The target is a DUF7660 domain-containing protein from Nostocales.

Target sequence: MKNIFTGDELVEYARTINSKEEFEHFLKCLIQDYKENKNEWENADLSLYLDGLAKFTVDMSGYYSNLNEDINVNDITWRIVAEMLLAASVYGN

Starting nanobody, numbered sequentially along the chain: QVQLQESGGGLVQAGGSLRLSCAASGSNFIRYAMGWYRQAPGKQRELVAVIKDERTDYADSVKGRFTISRDNAKNTVYLQMDSLRPEDTAVYYCNAEHKSVSFLQYWGQGTQVTVSS

Predicted complex (target, then binder):
Amino acid sequence: MKNIFTGDELVEYARTINSKEEFEHFLKCLIQDYKENKNEWENADLSLYLDGLAKFTVDMSGYYSNLNEDINVNDITWRIVAEMLLAASVYGN
Amino acid sequence: QVQLQESGGGLVQAGGSLRLSCAASGSNFIRYAMGWYRQAPGKQRELVAVIKDERTDYADSVKGRFTISRDNAKNTVYLQMDSLRPEDTAVYYCNAEHKSVSFLQYWGQGTQVTVSS
């Protein structure tokens, strides 16, 4: 019932998820974030969102290397997918 | 997406001043918190100053000597460095961090500041 993460808390939560069940919860939180914080979603319609997702996917290898994380973007994890979906809300603008 | 270009570094005598500039391109500049970091040889990169909206914050070691500011019309952030000390010697990096998706960050190439005694 509780623990719907939005805003900064959602960003932090995405970094920690490592299961299908946590990713399911992340998606519920992402839906709520869109409803509550739509002004923060630079890519607020489907076409813009998909374009943002595509652009971030092209760039993401360089992105994770800037964070000094030993992450191989070709080994997809629940965390990586969640972070791609968050980045899509603003990326490319 | 965001490209950052620092300028204004150089060699200066202790007690002197420098002003660093960081020009940003390719993005919604107002959506980013801007910051300055520095890294001395053999040390980890450390935060110097950050500006988010109208709020500024500084490392204790630079409070009262350094001032961060931004000009949103010019997509530029500045670091005014006064009363420079030899321990301020470092490579200074500009950073942009997205205000709503904080893992989206960009870094400039760095500019060397050397303070001689």
């Amino acid at each position: 019932m509780k623990n719907i993460f939005t805003g900064d808390e959602l960003v932090e939560y995405a970094r920690t998820i490592n299961s299908k069940e946590e990713f399911e919860h992340f998606l519920k939180c992402l839906i709520q974030d869109y409803k509550e914080n739509k002004n923060e979603w630079e890519n607020a319609d489907l076409s813009l969102y998909l374009d943002g997702l595509a652009k971030f996917t092209v760039d993401m290898s360089g992105y994770y290397s800037n964070l000094n994380e030993d992450i191989n973007v070709n080994d997809i994890t629940w965390r990586i997918v969640a972070e791609m979906l968050l980045a899509a809300s603003v990326y490319g603008n | 997406q965001v490209q950052l270009q620092e300028s204004g570094g150089g060699l200066v005598q202790a007690g002197g001043s420098l002003r660093l500039s960081c020009a940003a391109s390719g993005s919604n500049f107002i959506r980013y918190a801007m910051g300055w970091y520095r890294q001395a040889p053999g040390k980890q990169r450390e935060l110097v100053a950050v500006i988010k909206d109208e709020r500024t914050d500084y490392a204790d070691s630079v409070k009262g000597r350094f001032t961060i500011s931004r000009d949103n019309a010019k997509n530029t952030v500045y670091l005014q460095m006064d009363s420079l000390r030899p321990e301020d010697t470092a490579v200074y990096y500009c950073n942009a961090e997205h205000k709503s998706v904080s893992f989206l960050q960009y870094w400039g190439q760095g500019t060397q500041v050397t303070v001689s005694s």

Every structure and binding effect described here is computed rather than measured.

The binder bearing L104I and Y106F is predicted to engage the target about as tightly as the starting design does. In the binder's CDR3, I104 keeps the target's A87 and Y91 but trades F56 for Y63. Y106 only grazes the target's Y91, whereas F106 rests against Y63. Binder F103 shifts from Y63 to F56, so the greasy contacts seem merely reshuffled. The starting design remains the incumbent.

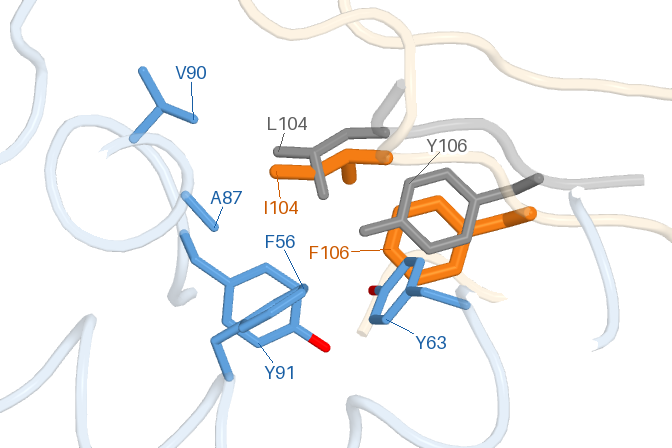
L104I and Y106F near target F56, Y63 and Y91, with old side chains gray, new ones orange and target residues blue. Only one of the repeated predictions is pictured each time, with dashes for its possible hydrogen bonds; only those that persist from model to model count as bonds in the text.

Pairing R31F with L104V is unfavorable in the prediction, and the variant cannot be placed reliably on the target. In the incumbent, R31 of CDR1 forms salt bridges with the target's E40 and E42 and a hydrogen bond to the N39 backbone. Phenylalanine can do neither, and valine shortens the hydrophobic side chain at 104, so either swap could be responsible.

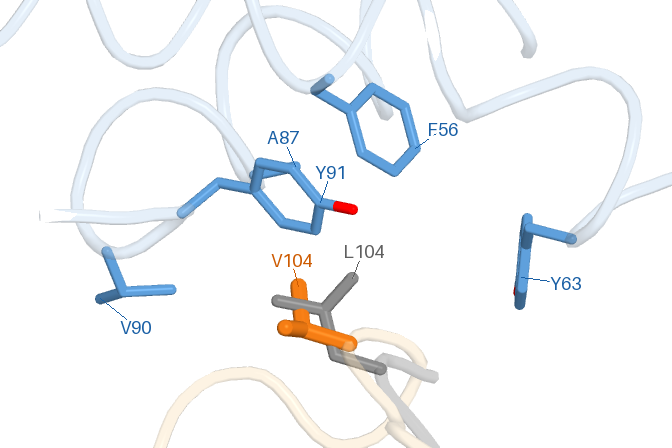
L104V beside target F56, A87 and Y91.

With the incumbent as the baseline, R31G with L104V lowers predicted affinity. G31 makes no lasting contact, and V104 retains the target's A87 and Y91 but misses F56. A new hydrogen bond from binder S27 to the target's N93 backbone apparently fails to compensate.

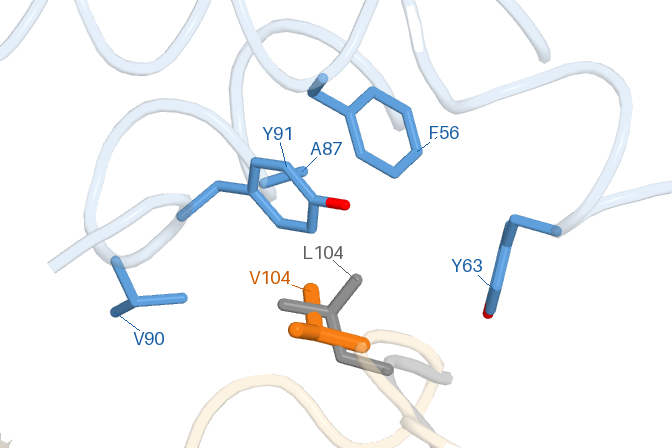
L104V among target F56, Y63, A87 and Y91.

The binder bearing R31H and Y106L is modelled to engage the target more tightly than the incumbent does. H31 gives up arginine's salt bridges but still lies against the target's E42 and hydrogen-bonds to it. L106 settles onto the target's Y63 as binder F103 leaves it, and the backbone of binder Q105 bonds to the target's N66. The credit cannot be divided, but the salt bridges at 31 appear dispensable. This variant becomes the incumbent.

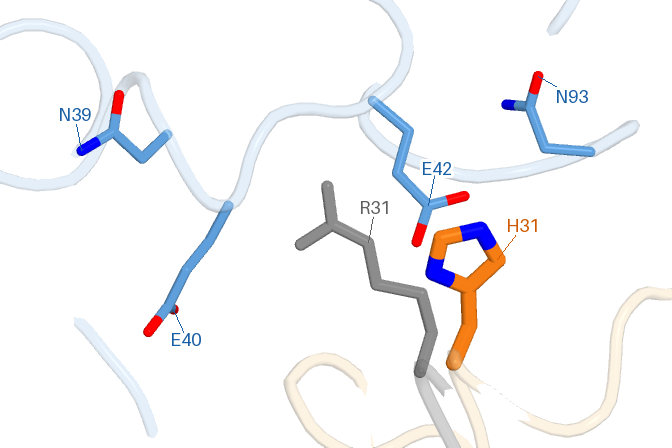
R31H beside target N39, E40 and E42.

The computed effect of H98Q, F103L and L104M together is strongly unfavorable, leaving no trustworthy binding arrangement. All three alter CDR3 contacts. H98 hydrogen-bonds to the target's E42 and touches V90, F103 lies against E83, L86 and A87, and L104 nestles among F56, Y63, A87 and Y91. The replacements are more flexible or smaller, and may hold this surface less well.

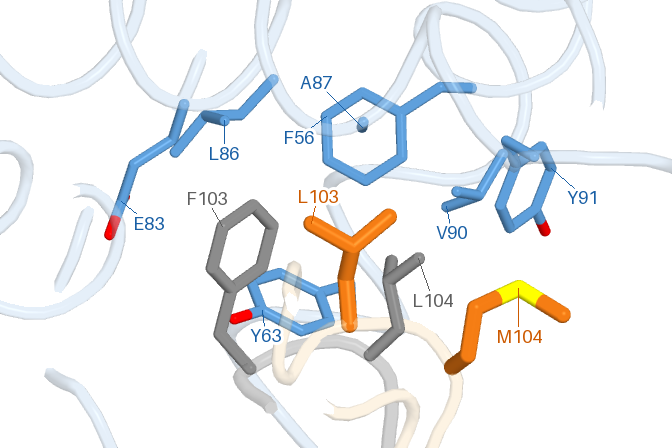
F103L and L104M near target F56, L86, A87 and Y91.

Against the incumbent, combining S27Y, N28S and I30R raises predicted affinity. In CDR1, S27 only brushes the target's N93, whereas the broad ring of Y27 reaches K55, Y91 and G92. R30 hydrogen-bonds to N93 where I30 had no stable partner, and position 28 stays marginal. Binder V2 gains the target's D59, H31 loses its hydrogen bond, and the backbone bond to the target's N66 passes from Q105 to W107. The wider CDR1 footprint plausibly explains the gain, and all three swaps are carried forward.

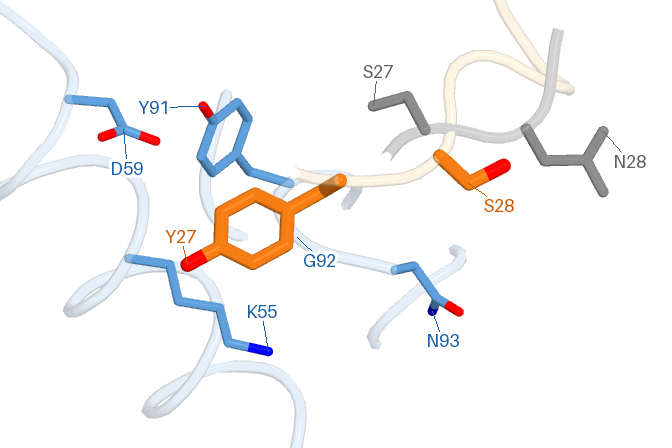
S27Y and N28S near target K55, Y91, G92 and N93.

The binder bearing F103L and L106Q is expected to engage the target far less tightly than the incumbent does, and its placement is uncertain. Leucine offers less surface than the F103 ring, which here spans the target's V11, E83, L86 and A87. Glutamine puts a polar group where L106 meets the target's Y63 and N66. Both probably erode hydrophobic packing.

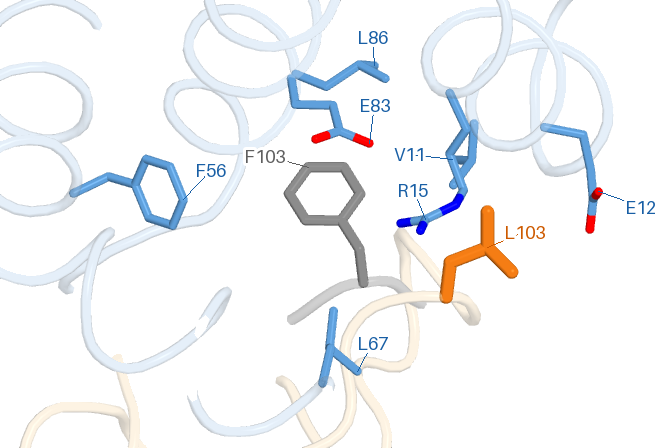
F103L near target V11, E83 and L86, with the variant laid onto the earlier design's pose.

The set H31N, F103Y and L106N is also computed to be strongly unfavorable, with no dependable model of the complex. The two asparagines replace side chains that rest against the target's E42 and Y63. Tyrosine keeps the ring at 103 but adds a hydroxyl, which may be hard to accommodate near the target's V11 and L86.

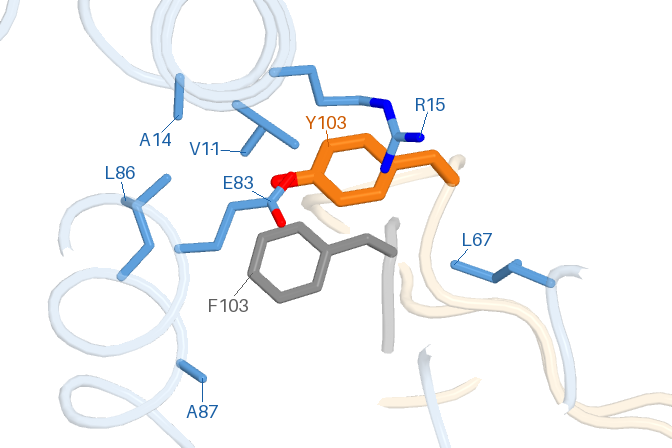
F103Y near target V11, L86 and A87, with the variant laid onto the earlier design's pose.

Relative to the incumbent, S28F with F103Y and L104M sharply lowers predicted affinity, and the binder again finds no convincing position. S28 hardly touches the target's N93, so it has little contact to lose, although phenylalanine could crowd the site. Suspicion falls more readily on the two well-packed CDR3 positions, but neither is tested alone.

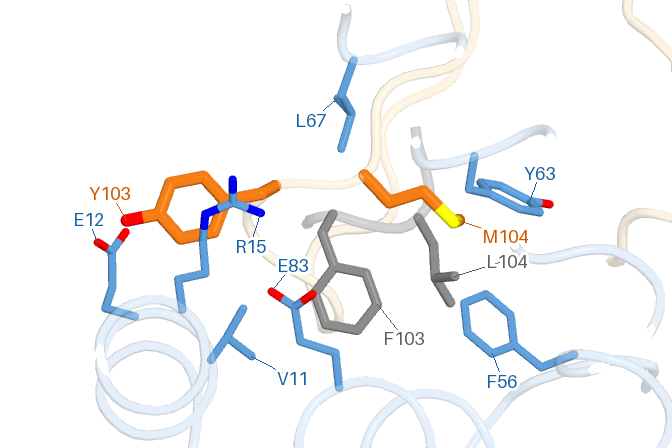
F103Y and L104M near target V11, F56 and Y63, with the variant laid onto the earlier design's pose.

The binder bearing H31R and S100R is predicted to engage the target less tightly than the incumbent does. R31 restores a salt bridge with the target's E42. In CDR3, S100 only skims the surface, while R100 pairs with the target's D33 and lies along E40. Elsewhere, binder V2 loses the target's D59, Y27 loses K55, and the bond to N66 reverts to Q105. The new charge pairs may come at the expense of the fit farther away.

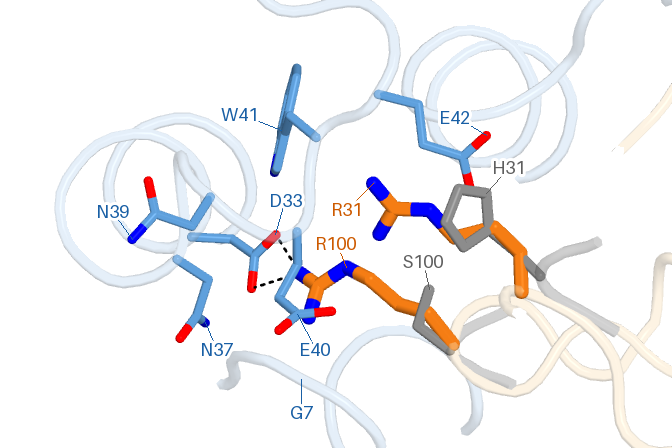
S100R and H31R near target D33, E40 and E42.

Combining F29I, S100T and L104V is strongly unfavorable by computation. Binder I29 loses the faint contact F29 has with the target's Y63, and T100 is as peripheral as serine. V104 keeps the target's A87 and Y91 but loses F56 and Y63, suggesting that valine is too short. Binder Y27 also leaves the target's K55 and Y91, and V2 leaves D59.

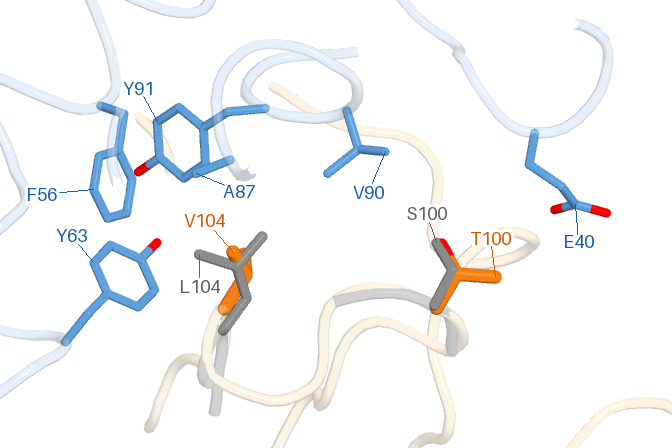
L104V and S100T near target E40, F56, Y63 and Y91.

Taking the incumbent as the baseline, D57E with S100R lowers expected affinity. Position 57, in CDR2, makes no persistent contact with either side chain. R100 forms salt bridges with the target's D33 and E40, yet binder V2 again loses D59 and Y27 loses K55, while F103 trades V11 for F56. Attractive local chemistry seemingly cannot offset these shifts.

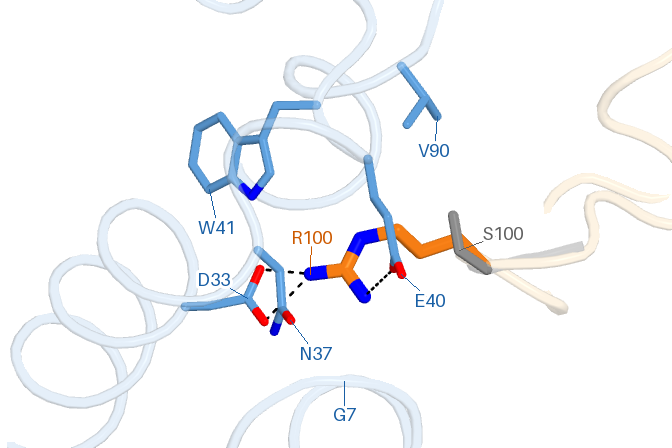
S100R near target D33 and E40.

The binder bearing R30K and F103L is modelled to engage the target far less tightly than the incumbent does, with no reliable placement. Lysine preserves the charge at 30 but may not reproduce arginine's hydrogen bonding to the target's N93. F103L has now accompanied a large loss with three different sets of partners, which suggests that the aromatic ring matters.

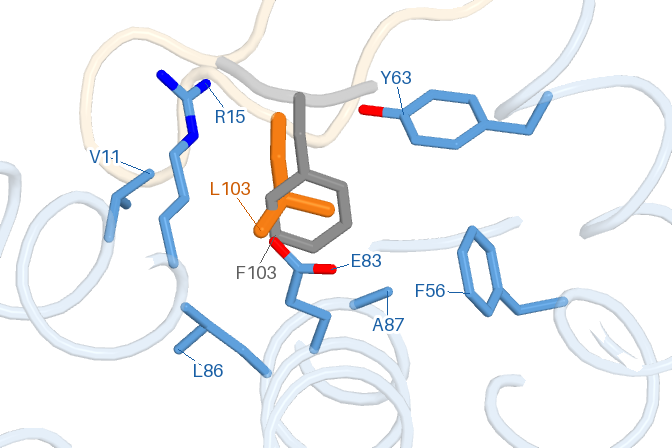
F103L near target V11, E83, L86 and A87.

K99P together with S100R is favorable in the prediction. Binder P99 just grazes the target's D8, where K99 has no regular contact. R100 again pairs with the target's D33 and lies along E40, but this time the other contacts survive and binder Y27 adds the target's D59. Proline restricts the backbone and may shape CDR3 so that arginine fits without disturbing the rest, although K99P is not tested alone. This variant becomes the incumbent.

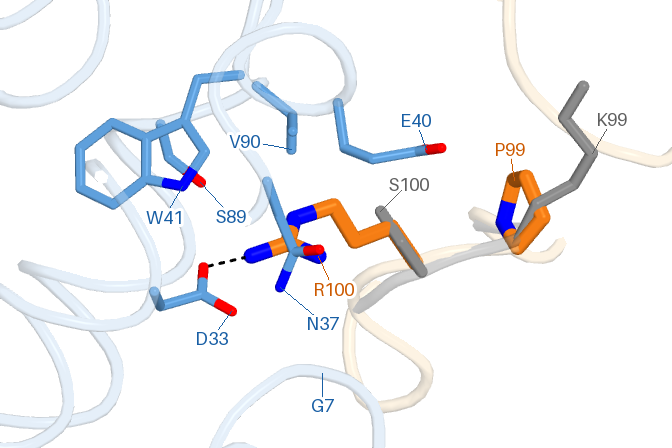
S100R and K99P near target D33, N37 and E40.

Compared with the incumbent, Y27G with R100M lowers predicted affinity. Glycine at 27 surrenders the contacts with the target's K55, D59 and Y91. M100 still lies along the target's E40 but, being uncharged, cannot form the salt bridge with D33. Either loss could account for the decline.

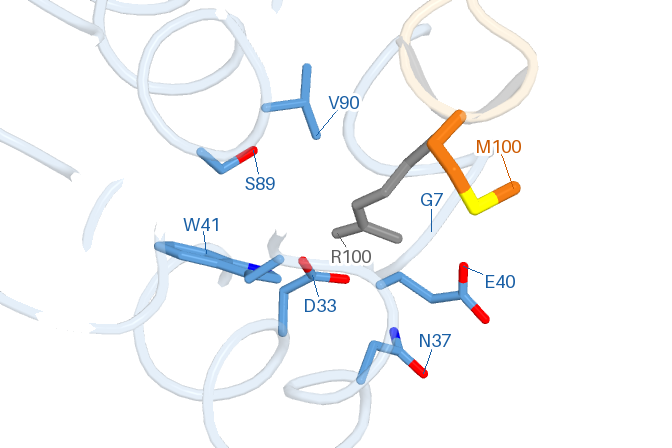
R100M near target D33 and E40.

The binder bearing Y27H and L104I is expected to engage the target less tightly than the incumbent does. The smaller H27 touches the target's Y91 and G92 but misses K55 and D59, and I104 again misses F56. Binder V2 loses the target's G62 and Y63, and R30 loses its bond to the N93 backbone. Since L104I was tolerated alongside Y106F, the ring at 27 is the likelier cause, though the backgrounds differ.

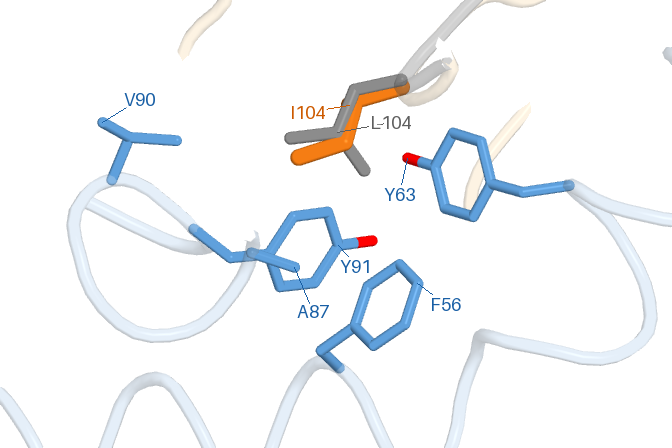
L104I near target F56, Y63, A87 and Y91.

The best design overall carries S27Y, N28S, I30R, R31H, K99P, S100R and Y106L. It is predicted to bind far better than the starting nanobody, and its interface is modelled with confidence.

Final sequence: QVQLQESGGGLVQAGGSLRLSCAASGYSFRHYAMGWYRQAPGKQRELVAVIKDERTDYADSVKGRFTISRDNAKNTVYLQMDSLRPEDTAVYYCNAEHPRVSFLQLWGQGTQVTVSS

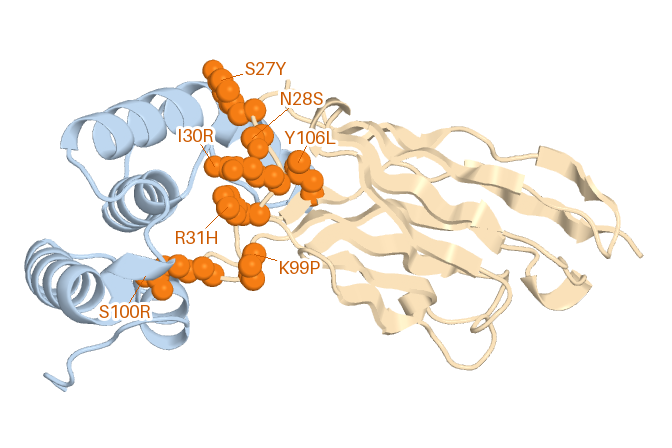
The final complex, with the target pale blue, the binder pale orange and side chains that differ from the start as orange spheres.

The predictions favor a hydrophobic CDR3 core. Phenylalanine at binder position 103 covers the target's V11, E83, L86 and A87, leucine at 104 reaches F56, Y63, A87 and Y91, and leucine at 106 meets Y63 and N66. Binder H98 and V101 rest against the target's V90, with H98 also bonding to E42. In CDR1, they favor a large aromatic at 27 across the target's K55, D59 and Y91, arginine at 30 to hydrogen-bond with N93, and histidine at 31 against E42. Arginine at 100 suits the target's acidic D33 and E40, but comes out ahead only alongside proline at 99.

The predictions disfavor variants with leucine or tyrosine at 103, valine or methionine at 104, polar amides at 106, or a smaller residue at 27, though each of these was tried only with other swaps. They also argue against adding salt bridges at the cost of packing elsewhere.